# Reshaping a Minibinder Against an LVIVD Repeat-Containing Protein

The surface covered by this 69-residue minibinder was an exposed β-strand edge, with a patch of aliphatic side chains and proline-bearing loops beside it. It belonged to an LVIVD repeat-containing protein from Cytophagales. All structures and outcomes described here came from model predictions, not experiments.

Target sequence: MMKTLPHLLLTLLILSSCMTSPDETPVNGELFQGLGYKPIYATGAELKNVNITTSEALRSPGKIYILDRYLFVNEMGKGVHIIDNSDPKNPKNLSFISILGNYDIAAKGTWLYADNATDLLVFDISNPVEPKLSKRIANAIPMHNYPPFQNVYFECVDNKKGTIVGWEKVTMAAKPNCFR

Starting binder sequence: MDYIIKVKFIDYNGERYSLDGVSYDREPEEGEEYYIFLAQNKDGVFNIYFIPVDEDLDESIDKIYEKEK

In silico complex, binder last:
Amino acid sequence: MMKTLPHLLLTLLILSSCMTSPDETPVNGELFQGLGYKPIYATGAELKNVNITTSEALRSPGKIYILDRYLFVNEMGKGVHIIDNSDPKNPKNLSFISILGNYDIAAKGTWLYADNATDLLVFDISNPVEPKLSKRIANAIPMHNYPPFQNVYFECVDNKKGTIVGWEKVTMAAKPNCFR
Amino acid sequence: MDYIIKVKFIDYNGERYSLDGVSYDREPEEGEEYYIFLAQNKDGVFNIYFIPVDEDLDESIDKIYEKEK
């Protein structure tokens, strides 16, 4: 009888699934080694302070957009470098778009998209040496109350202190109350 | 001269820059293809280098590291 064989096989599969522990290895939250993450807060005024400044050194480069002879390079957490690449053997760092909480860039043609913590900024870069903030889309990006790392201890977020624009890895004397 | 750069994956300081980390406004043409190489100097500052895909990559990287000492 075909019916008895399918039921027996299904029963065995169910019992195997019920009898096994989850395949996930438990996170070892007990092992605190004195390192954790501390949130970096910004006020609304600090977040809205988006400016073109003098060039800065590249210290934490992220994504790169290439527009003709120009490069736009994310500086993780801080903004976007503008580089003249007319001679690829001698790139020249021209200026910097200061954007707190900028961790990613995307682009299409002469439109540059950048996060500003929870806001999405749109720049017109048709003149690459004079970017113009064209649009701010408020609260377009979810704010996470945890660092972008797994298996880390962190100081729990206090949203009354402002918007999270980053996370600082620090030595901590005591184990913080949050973990992910 | 207009540059459109085709970026290939380059290992740098134990980290790799994938093609999905670099974008451009149009596809590169023949002779516009480069490796992008990020070289960190002793002060922690990155310099960006473009290595033509038809050059010896290992030799070019060695020269760049000598320069960045």

At the start, binder G21, S23 and D25 paired backbone to backbone with target I64 and I66, while binder strands 4 and 5 lay against the neighboring loops. Each round altered the incumbent, the best design up to that point. Residues are the binder's unless labeled as the target's.

## Round 1: D2->K/L19->P

Both changes fell in loops. D2 sat near the like charge of target D68, and L19 had no stable contact.

Computed binding went up, and the pair was kept. Neither new residue engaged the target steadily. Relief of charge repulsion was a plausible cause, although proline may also have stiffened its loop.

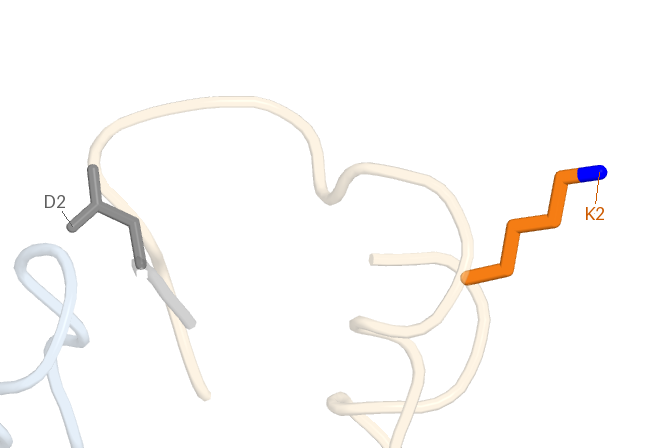
D2->K, with the old binder laid onto the new pose, the old side chain gray and the new orange; target residues, blue in close-ups, are too distant to appear. Only one of the repeated predictions is pictured each time, with dashes for its possible hydrogen bonds; the text counts only contacts that most of the models share.

## Round 2: F9->H/Y34->L

F9, on strand 1, made no lasting target contact, while Y34, on strand 4, rested against target P88.

The predicted effect was strongly negative, and the incumbent stayed. L34 still reached target P88, and H9 gained no partner. A polar histidine or the smaller leucine may have loosened local packing.

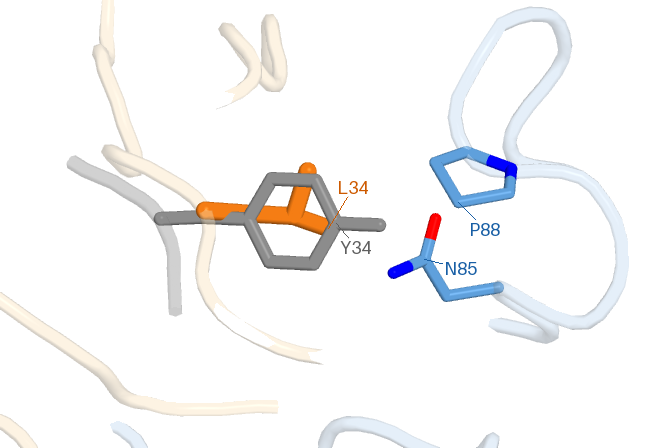
Y34->L beside target N85 and P88.

## Round 3: D43->N

Loop residue D43 formed a backbone hydrogen bond to target R59.

The change was predicted to diminish binding and was dropped. N43 preserved that bond, so the cost perhaps lay in losing a longer-range attraction between aspartate and arginine.

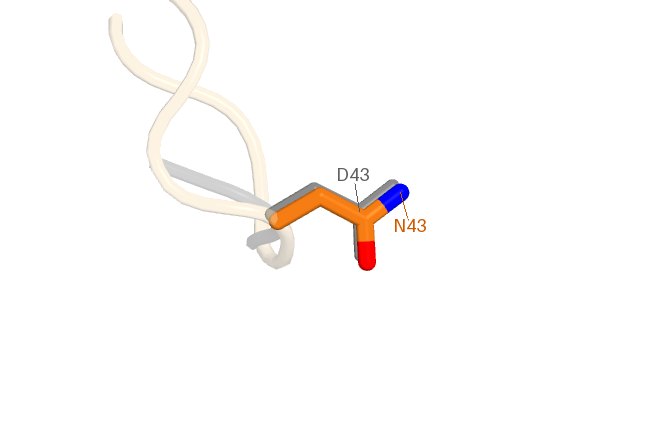
D43->N, with no target residue near enough to draw.

## Round 4: K8->I

K8 lay on strand 1 without a steady partner on the target.

Isoleucine was predicted to boost binding and joined the incumbent. I8 made no stable contact itself, but F9 now met target I64, and I48 reached target I83 and P91, while V22 lost target I64. Because β-branched residues favor strands, I8 may have steadied the sheet and seated these other side chains better.

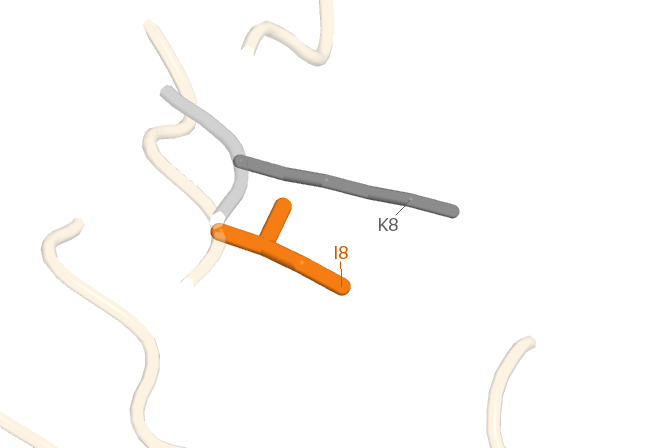
K8->I, with no target residue in range.

## Round 5: F9->I/G44->R

F9 by now leaned on target P61 and I64. G44, on strand 5, grazed target L58 and R59.

Computed binding went down sharply, and both changes were discarded. The variant could not be placed reliably on the target. Removing the ring, crowding the glycine site, or both could have been responsible.

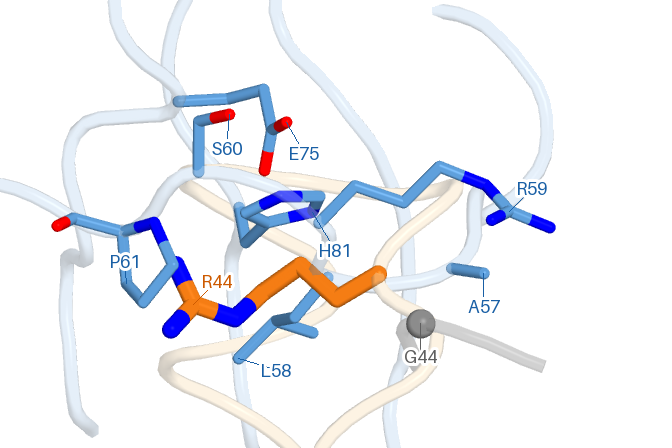
G44->R laid onto the earlier design's pose, near target residues including L58, R59 and P61.

## Round 6: M1->L/L38->G

The terminal M1 had no persistent contact, whereas L38, on strand 4, touched target P61.

This pair was expected to hurt binding and was not kept. Neither new residue held a contact; F9 also lost target I64, and I48 lost target I83 and P91. Glycine probably left a gap in the hydrophobic cluster, though its effect was not isolated.

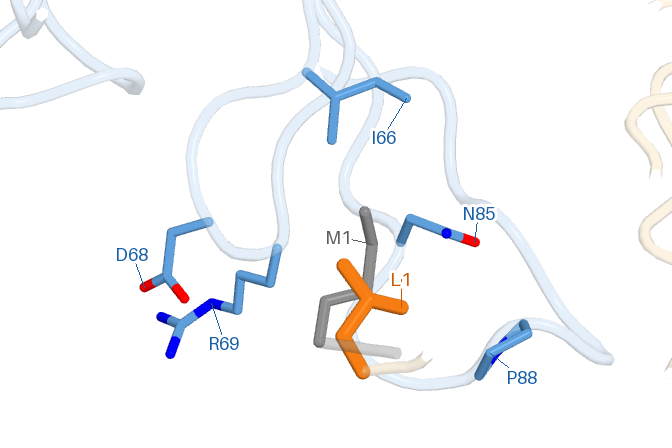
M1->L with target I66, D68, R69, N85 and P88.

## Round 7: F9->Y

This change added a hydroxyl to the ring lying against target P61 and I64.

It was predicted to diminish binding greatly, so F9 remained. No dependable binding arrangement emerged. The site seemed to have little tolerance for extra length or polarity, and a preference for phenylalanine also fitted the earlier pairs containing histidine and isoleucine.

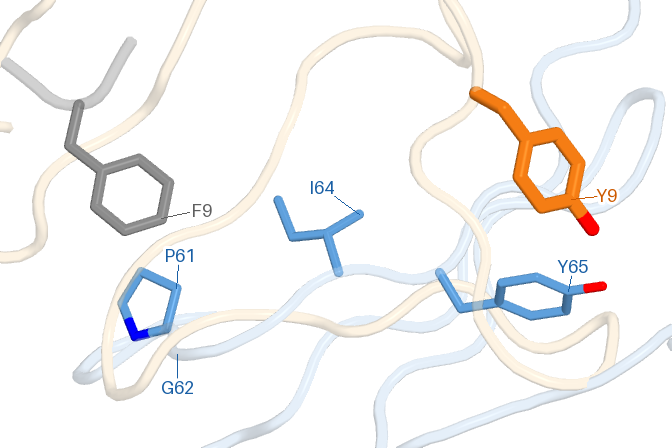
F9->Y laid onto the earlier design's pose, with target P61, G62, I64 and Y65.

## Round 8: D25->I

D25, in the loop after strand 3, paired with the backbone of target I66, touched target L67 and hydrogen-bonded to the backbone of target D68.

The predicted effect was negative, and aspartate was retained. I25 held none of these contacts, and I48 lost target P91. An isoleucine side chain cannot accept a hydrogen bond, which may have let this end of the pairing fray.

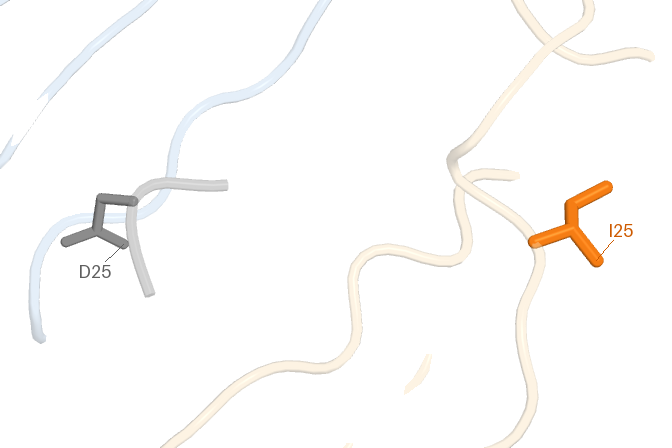
D25->I, with the old binder laid onto the new pose and no target residue close enough to show.

## Round 9: P19->L/Y24->K

P19, which brushed target G62, reverted to leucine. Y24, on strand 3, lay against target I66.

Computed binding went down, leaving the incumbent in place. L19 skimmed target G62 and K63, K24 still met target I66, and R26 gained a salt bridge to target D68. However, F9 lost target I64, and D20 lost target K63. The new bridge apparently could not offset poorer packing or a looser loop.

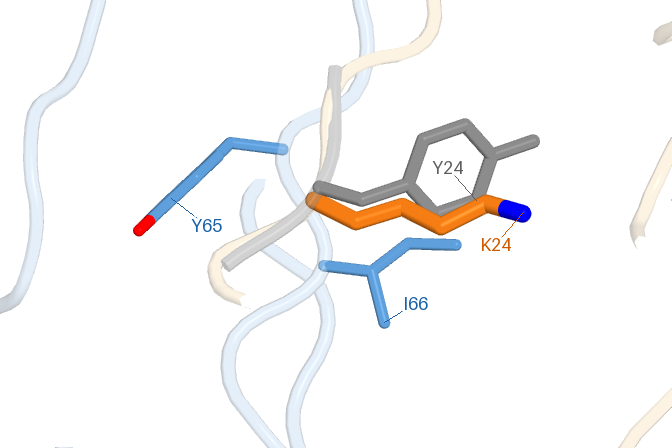
Y24->K beside target Y65 and I66.

## Round 10: L38->F/I48->W

L38 contacted target P61, and I48, on strand 5, sat among target L58, I83 and P91.

The pair was expected to hurt binding badly and was rejected. The binder shifted on the target, with F38 meeting target I64 and W48 finding no steady partner. One or both rings were probably too bulky for the original fit.

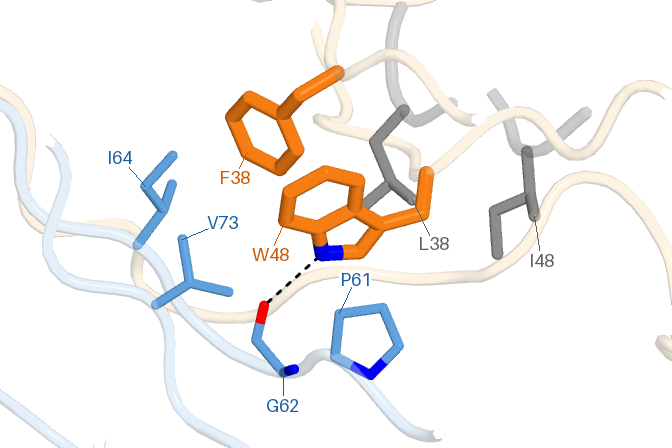
L38->F/I48->W, with the old binder laid onto the new pose, near target P61, G62, I64 and V73.

## Round 11: L38->I/F46->I

L38 shared target P61 with F46, a strand 5 residue that also covered target L58 and R59 and paired with the backbone of target L58.

Computed binding went down steeply, and neither change survived. The variant's placement was uncertain. Isoleucine may have been too short to replace the broad ring, or its branching may have suited position 38 poorly.

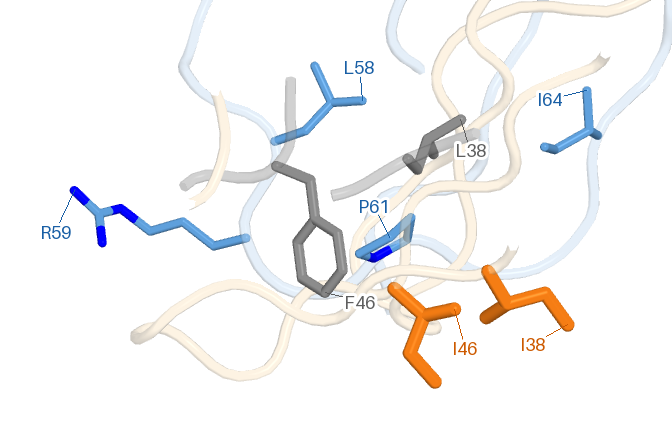
L38->I/F46->I laid onto the earlier design's pose, with target L58, R59, P61 and I64.

## Round 12: G44->F/F50->Y

G44 lightly touched target L58 and R59, while F50, further along strand 5, nestled against target N85, P88 and P91.

The predicted effect was heavily negative, so the incumbent stood. No trustworthy complex resulted. As in round 5, a large side chain at position 44 may have interfered, but burying the new hydroxyl was another possible cost.

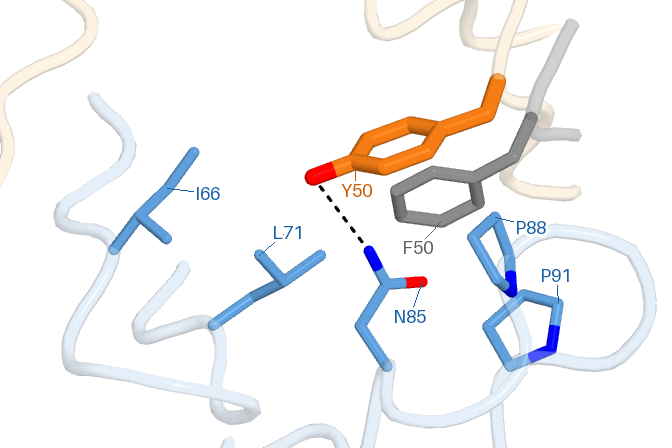
F50->Y among target I66, L71, N85, P88 and P91.

## Round 13: D20->A/G21->Y

Loop residue D20 lay against target K63, and G21, on strand 3, paired with the backbone of target I64.

These changes were predicted to diminish binding and were set aside. Y21 kept the pairing and met target K63, which A20 no longer reached. V22 regained target I64, but I48 lost target P91. Removing a negative charge beside lysine, or adding bulk at the strand edge, may have outweighed the gains.

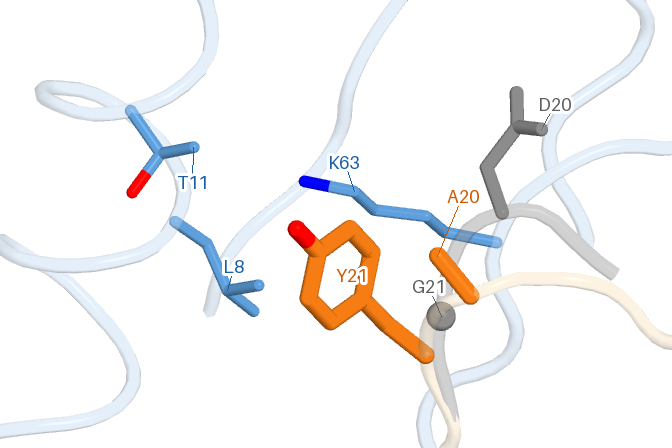
D20->A/G21->Y, with the old binder laid onto the new pose, near target L8, T11 and K63.

## Round 14: I10->A

I10, on strand 1, had no sustained target contact.

Alanine was expected to help binding and was carried forward. A10 likewise stayed off the target, but Y34 gained a hydrogen bond to target N85, and F50 exchanged target N85 for target K89. The smaller side chain may have allowed the sheet to settle differently.

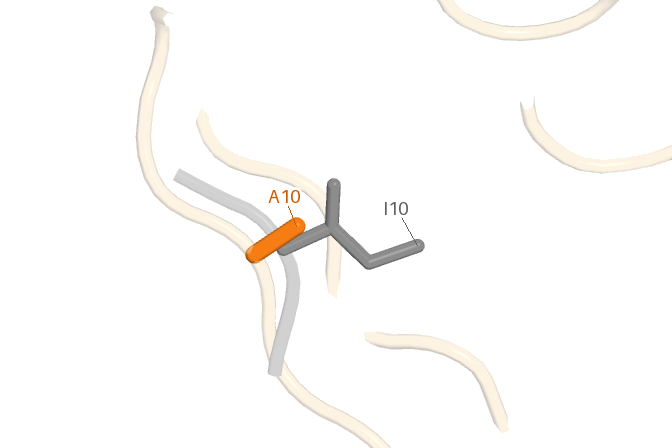
I10->A, with no target residue close enough to draw.

## Round 15: Y12->E/F37->L

Neither Y12, in a loop, nor F37, on strand 4, touched the target consistently.

Computed binding went up, and both changes were adopted. The new residues made no steady contact either, so the contacts offered no explanation.

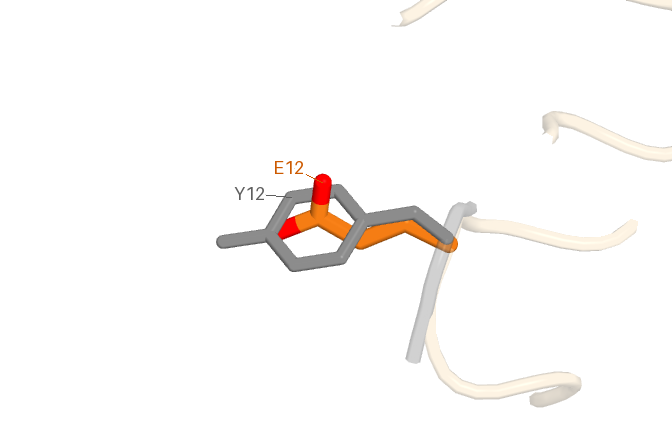
Y12->E, with no target residue in range.

## What the target wants from a binder

The best design carried D2->K/K8->I/I10->A/Y12->E/L19->P/F37->L, and its predicted binding was far better than that of the starting design.

Final binder sequence: MKYIIKVIFADENGERYSPDGVSYDREPEEGEEYYILLAQNKDGVFNIYFIPVDEDLDESIDKIYEKEK

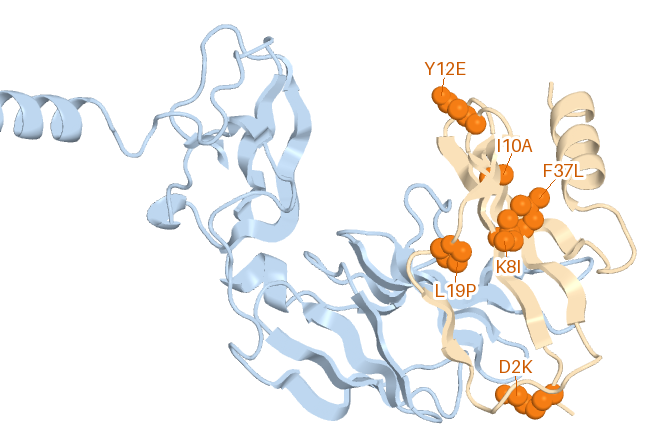
The final complex, with the target pale blue, the binder pale orange and side chains that differ from the start as orange spheres.

The predictions favored backbone pairing from G21, S23 and D25 to target I64 and I66, with aspartate preferred to isoleucine at position 25 and to asparagine at 43. Beside that pairing they favored a closely fitted hydrophobic face: F9 against target P61 and I64, L38 and F46 against target L58 and P61, I48 against target I83 and P91, and Y34 and F50 against target P88. Of these, only F9 was changed alone. Support for leucine at 38, isoleucine at 48 and the rings at 34, 46 and 50 came from paired changes.

The predictions disfavored a hydroxyl on F9 and, less separably, resizing positions 38 and 48 or putting bulky residues at G21 and G44. Every retained change lay at a position without steady target contact. The favored approach was therefore to preserve the contacting side chains, adjust the scaffold behind them and, probably, avoid an acidic residue at position 2 near target D68.